Shaping an antibody against a DUF469 protein

A tryptophan closed the target's chain, lying beside a patch of strands that mixed acidic and hydrophobic side chains. The target was a DUF469 domain-containing protein from Uliginosibacterium, and the binder an antibody Fv. All structures and changes in binding described here were computed, and none was measured.

Target: MTNRPVPSATWLHRLNPRQRKKLRVGEYRETGFELRLVFSEALDARAYMPVWEGLRACAREEGLMLVGLGGQLPLSETDAFVCSEGPGTVREEARQAVLDWLKTQVSVREVEAGPLKDAWYGW

Starting antibody: VH: QVQLQESGPGLVKPSQTLSLTCTVSGGSIGGLFRSWSWIRQPPGKGLEWIGVINSGGSTDYSPSLKSRVSISWDTSKNQFSLKLSSVTPADTAVYYCARVSTFSGKARVDYWGQGTMVTVSS VL: QSALTQPPSVSGTPGQSVTISCAGANNDIGGDNDVSWYQQLPGTAPKLMIYKDSKRASGIPDRFSGSKSGNTASLTISGLQAEDEADYYCASSAGSDIVVFGTGTKLTVL

Modelled complex:
Amino acid sequence: MTNRPVPSATWLHRLNPRQRKKLRVGEYRETGFELRLVFSEALDARAYMPVWEGLRACAREEGLMLVGLGGQLPLSETDAFVCSEGPGTVREEARQAVLDWLKTQVSVREVEAGPLKDAWYGW
Amino acid sequence: QVQLQESGPGLVKPSQTLSLTCTVSGGSIGGLFRSWSWIRQPPGKGLEWIGVINSGGSTDYSPSLKSRVSISWDTSKNQFSLKLSSVTPADTAVYYCARVSTFSGKARVDYWGQGTMVTVSS
Amino acid sequence: QSALTQPPSVSGTPGQSVTISCAGANNDIGGDNDVSWYQQLPGTAPKLMIYKDSKRASGIPDRFSGSKSGNTASLTISGLQAEDEADYYCASSAGSDIVVFGTGTKLTVL
């Protein structure tokens, strides 16, 4: 994946709202956070499915979606990028709600989450 | 839980191609913030980065080895491989496969295989 | 590929603190680059100790600490123990998946 550098403030100032929306900058900036899960043991499909479904449901409740969560079974760890479902930014409260839900999961030994960052630029 | 294991011949003749495979268990080779690297260490010497293959299948190689090295993967077998052509005795080393993480930071090697000794000799 | 420069060896006695330096050419260490540190016990594969300049990897005791100033990084081992005798490597990364290793330092515990 080729990273796109963070646009300069000068360049952003020259864009009209339609251009900012298309490029997902300015008031149309989209954010998300990195998420890594380590399980207490490698999970087979039966053990992983409730975590996968529950996490997606938790994210949906907060207006979020996830990219990732893949891997070959049995799965001892996985990762994702969590971003807004549709246009918008991720609120810190929503990020925390996902982390709090994960803390209730006995099969999850460790959760690592990155800070909120731009979903499109600076990668 | 994630484990990496090198396999391949321990003796290779000069001018041949060294071929090694790394099998990953307890985790998936296709993760978002992960890439897969080969690193070598000649006897009594330091670590030398060889190259990497990222989650999108793109590769980067050490400039000093670039003309002779190829890294590839087979996600269906959860494996990635090294080929180093036209070897000489200077390529004698312990070869490590490794996982590189870019999660919450820049690249660093967070898992190492146990290493396999490859001797290049007539 | 330019290696980062480390002293070939350092030594200390049990309980002492020792510091291993890691210097880059030009901007190999400074700025947005992350430094990581690896311990290689005799006859074993390296192990990640420190990443993002100063963050300890899981299970690493707090007597291991990393720091960075300018184009120089440092690994400090306090309360030196016999089992710390090993080779230590720094490495640098600028945000690709490329990692550049240092020349390595042999730590001897006297």

Heavy and light chain residues carry the prefixes H: and L:, target residues carry none, and numbering is sequential along each chain. The starting antibody, which made contact mainly through CDR-H1 and CDR-H3, served as the first lead.

The first design changed T to D at position H:102 and F to I at position H:103, both in CDR-H3. The threonine had grazed E34, while the phenylalanine had rested against E34, L35, R36, E112 and A113. Predicted binding was weaker, and no reliable pose emerged. Repulsion between the aspartate and E34, or loss of the ring, could have been responsible.

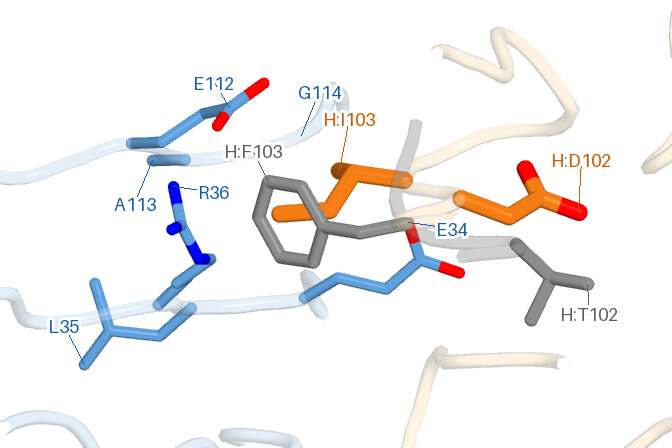
H:T102D and H:F103I near E34, R36 and E112, with old side chains gray, new ones orange and target residues blue. These views use one predicted model apiece and draw its polar contacts as dashes; the description keeps to bonds found in a majority of the models.

The next substitution was G to R at position H:26, in CDR-H1, where the glycine backbone had hydrogen-bonded to S76. Predicted affinity stayed about level, and the lead was kept. The arginine only brushed Q72, while the S76 bonds and the contacts of H:V2 with E77 and H:L32 with G68 disappeared, suggesting that these were dispensable.

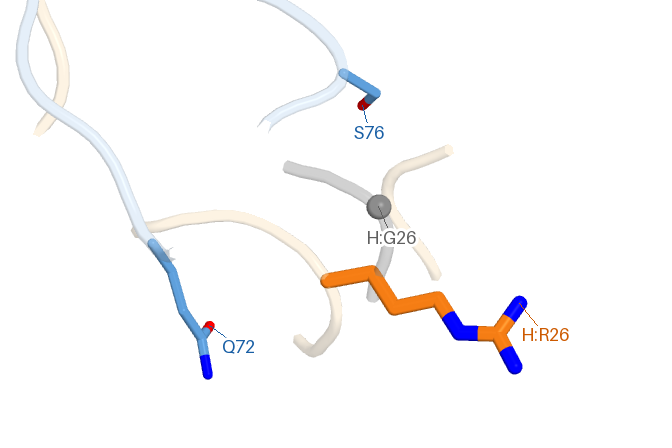
H:G26R with Q72 and S76.

Another design paired G to L at position H:26 with G to E at position H:27, whose glycine had lightly touched S76 beside its hydrogen-bonded neighbor. The pair was predicted to diminish binding, and its placement was uncertain. Replacing adjacent glycines may have strained the loop, or E77 may have repelled the glutamate.

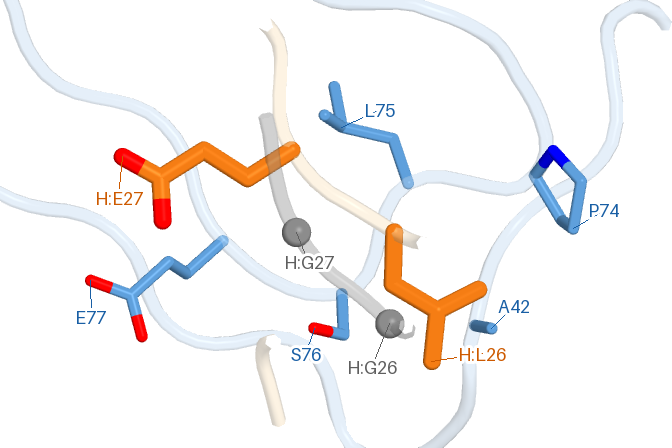
H:G26L and H:G27E near L75, S76 and E77.

F to L at position H:33 altered a CDR-H1 residue nestled among E34, D79, F81 and W123. This design was expected to be a weaker binder and had no dependable pose. Leucine is hydrophobic too, but probably could not replace a flat ring beside the target's aromatic residues.

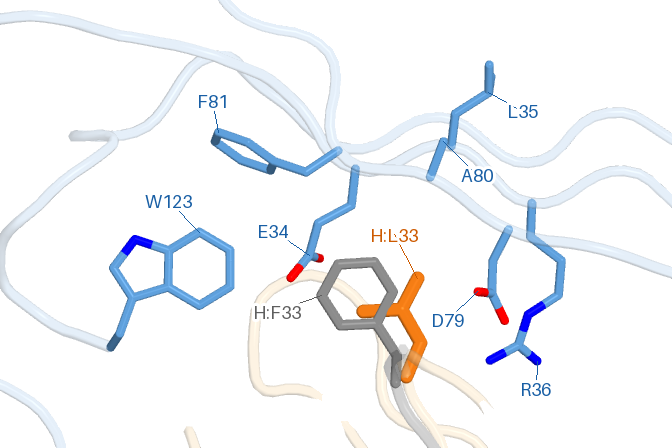
H:F33L with E34, D79, F81 and W123.

Nearby came G to L at position H:31, where glycine had only skimmed D79. The result was a large predicted gain, and this design became the current lead. The leucine lay against E77 and T78, and H:S28 gained a hydrogen bond to the Q72 backbone. H:R99 no longer sat close to the like-charged R36, though H:V2 lost contact with E77. The leucine probably filled vacant space, since even polar residues offer carbon atoms to lean on.

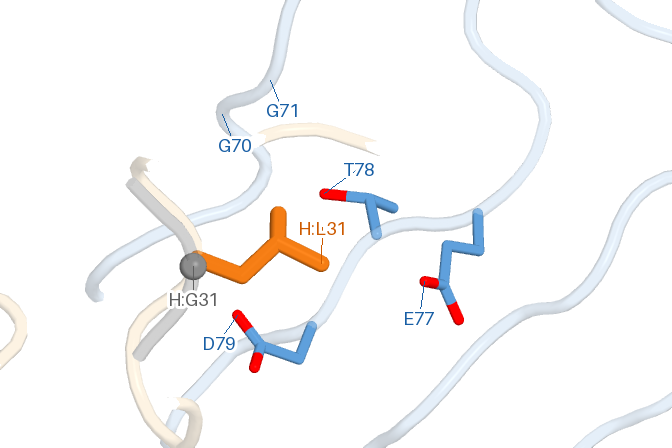
H:G31L with E77, T78 and D79.

The following design combined F to P at position H:103 with S to H at position H:104. The ring had covered the surface around L35 and E112, and the serine backbone had hydrogen-bonded to E34. Predicted affinity fell sharply, with no convincing pose. Proline both removes the aromatic ring and restricts the backbone, but histidine's share of the loss was unknown.

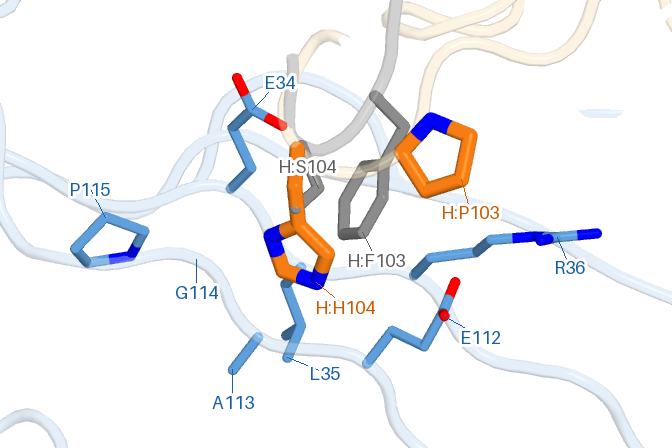
H:F103P and H:S104H near E34, L35, R36 and E112.

S to L at position H:28 replaced a CDR-H1 serine that sat against G71 and Q72 and bonded to the latter's backbone. Predicted binding was much weaker, and the antibody could not be placed reliably. So close to the target's backbone, there may have been no room for leucine.

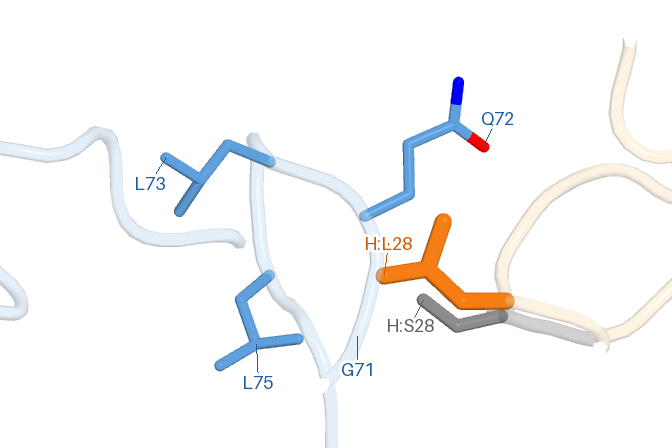
H:S28L laid onto the lead's pose, beside G71 and Q72.

Next came F to K at position H:33 and F to A at position H:103. The first phenylalanine had touched E34, D79, A80, F81 and W123, with a backbone bond to D79, and the second had spanned E34 to R36, E112 and A113. A large predicted loss followed, without a trustworthy pose. Any attraction between lysine and the nearby acids apparently could not make up for removing both rings.

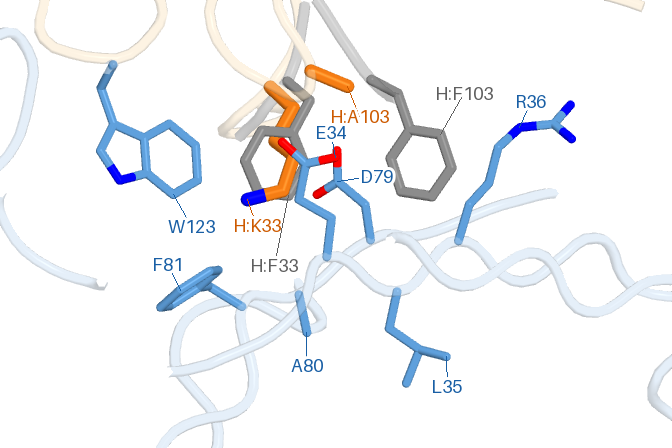
H:F33K and H:F103A laid onto the lead's pose, near E34, R36, F81 and W123.

L to F at position H:31 was then joined to F to L at position H:103, exchanging the residues that met E77 and T78 in one loop and the L35 surface in the other. This was expected to be a far weaker binder, and its pose was unresolved. Crowding at H:31 or reduced coverage at H:103 could have contributed.

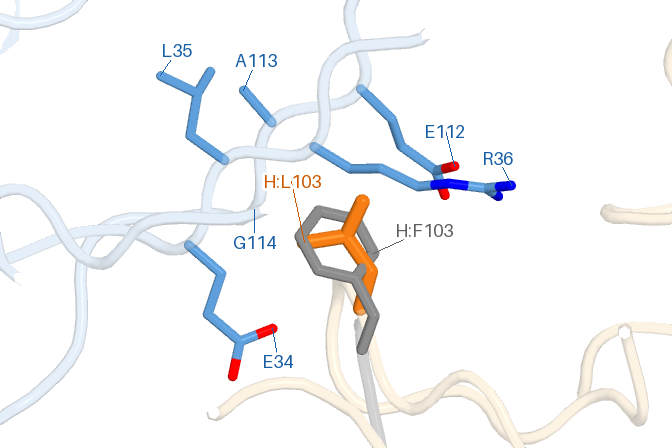
The H:F103L substitution with E34, L35, R36 and E112.

F to I at position H:103 was also tried alone, at the ring lying over E34, L35, R36, E112 and A113. It was predicted to diminish binding greatly, leaving no clear pose. A compact, branched side chain probably could not cover the same stretch of strands.

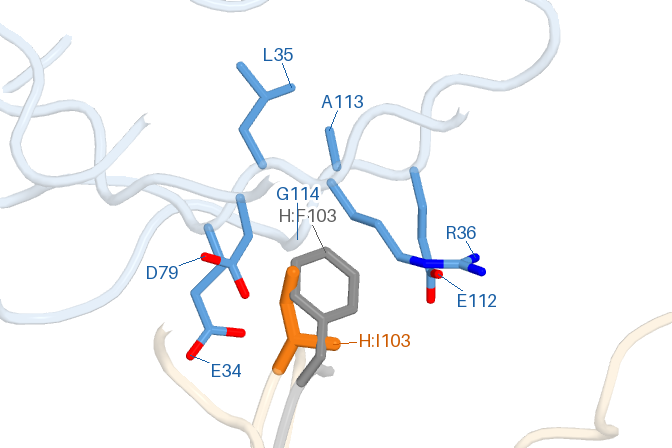
H:F103I with E34, L35, R36 and E112.

One design changed G to L at position H:30, in CDR-H1, and S to Y at position L:96, in CDR-L3. Neither original residue had touched the target consistently. Predicted affinity rose, and both substitutions entered the current lead. The tyrosine settled against W123, and the leucine grazed G70 and G71. Meanwhile the H:R99 salt bridge to E77 was lost, as were contacts of H:L32 with G68 and H:F103 with A113. Aromatic contact with the tryptophan was a plausible benefit, but neither substitution was tested alone.

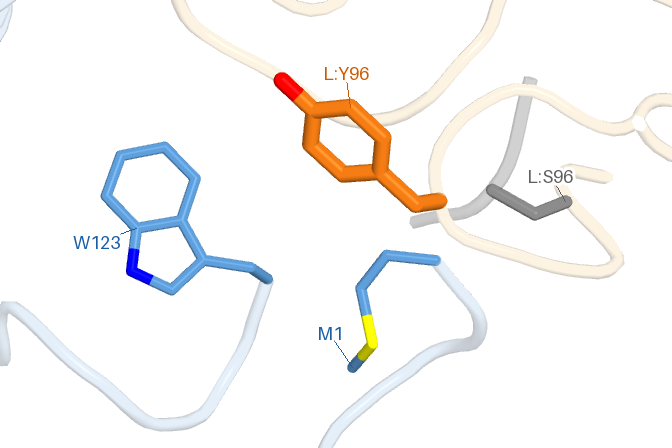
L:S96Y with M1 and W123.

S to I at position H:28 was combined with G to H at position L:95. The serine had rested on G71 and Q72, bonding to the Q72 backbone, and the glycine had faintly touched N3. Predicted binding was far weaker, with no settled pose. Isoleucine may have crowded the site as leucine seemed to, although histidine could also have interfered.

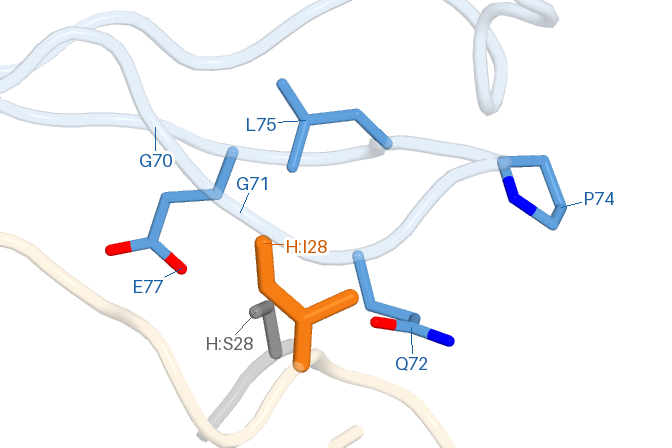
H:S28I laid onto the lead's pose, near G71, Q72 and E77.

L to G at position H:30 removed the light contact with G70 and G71, while F to Y at position H:33 added a hydroxyl to the ring beside F81 and W123. Together they brought a steep predicted loss and an uncertain pose. Earlier leads had tolerated glycine at H:30, which cast suspicion on the hydroxyl without isolating it.

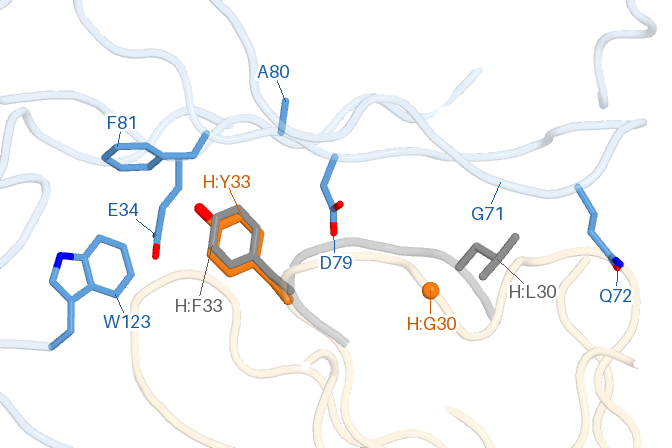
H:L30G and H:F33Y near G71, D79, F81 and W123.

S to A at position H:28 removed the hydroxyl from the serine bonded to Q72. Predicted binding was essentially unchanged, and the lead stood. The alanine backbone hydrogen-bonded to E77, H:L31 reached D79 and H:F103 regained A113, while H:R34 lost its salt bridge to E77. Small size therefore seemed to matter more here than the Q72 bond.

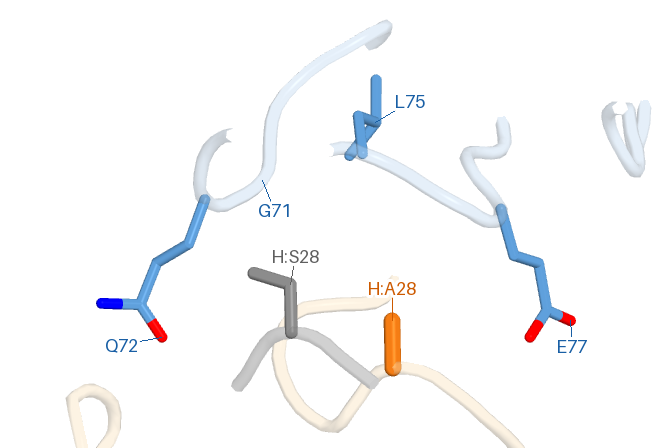
H:S28A with G71, Q72 and E77.

F to L at position H:103 was tested by itself, where the ring had touched E34, L35, R36 and E112. Predicted affinity fell. Leucine kept contact with E34 and R36 but not with L35 or E112, which suggested that the ring's breadth mattered.

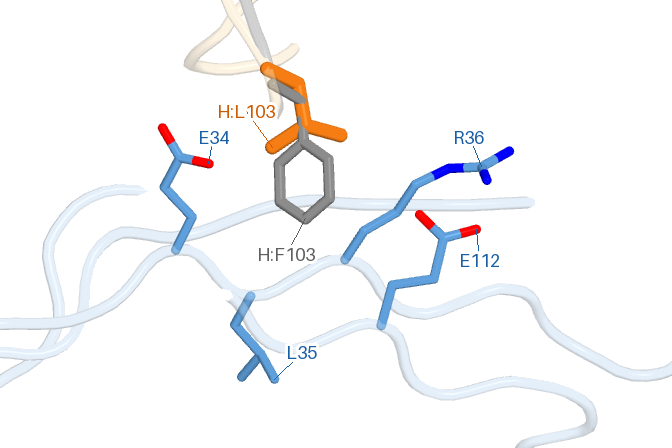
H:F103L with E34, L35, R36 and E112.

The best design overall carried H:G30L, H:G31L and L:S96Y. Its predicted binding was much stronger than that of the starting antibody, although the modelled interface was only moderately certain.

Final antibody: VH: QVQLQESGPGLVKPSQTLSLTCTVSGGSILLLFRSWSWIRQPPGKGLEWIGVINSGGSTDYSPSLKSRVSISWDTSKNQFSLKLSSVTPADTAVYYCARVSTFSGKARVDYWGQGTMVTVSS VL: QSALTQPPSVSGTPGQSVTISCAGANNDIGGDNDVSWYQQLPGTAPKLMIYKDSKRASGIPDRFSGSKSGNTASLTISGLQAEDEADYYCASSAGYDIVVFGTGTKLTVL

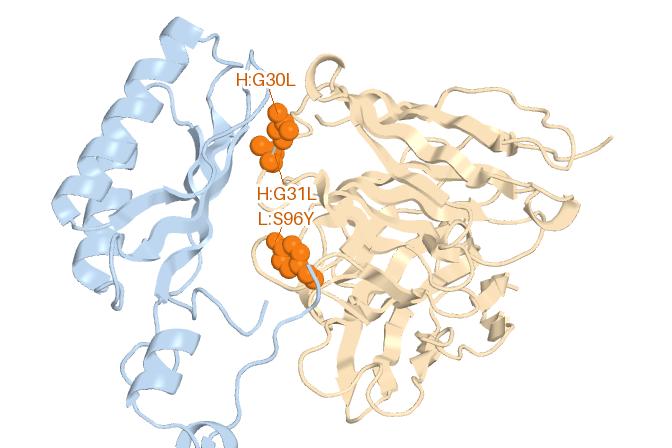
The final complex, with the target pale blue, the antibody pale orange and the changed side chains as orange spheres.

The predictions favored phenylalanine at H:33, against F81 and W123, and at H:103, across E34, L35, R36 and E112. They favored leucine at H:31, against E77 and T78, and a small residue, serine or alanine, at H:28. Leucine at H:30 and tyrosine at L:96, the latter meeting W123, were favored as a pair. Backbone hydrogen bonds from H:L32 and H:F33 to D79 and from H:S104 to E34 also held the modelled interface, whereas individual salt bridges to E77 appeared expendable. The predictions argued against aliphatic replacements for either phenylalanine, bulk at H:28 and, less certainly, a hydroxyl on the H:33 ring or new acidic side chains near E34 and E77.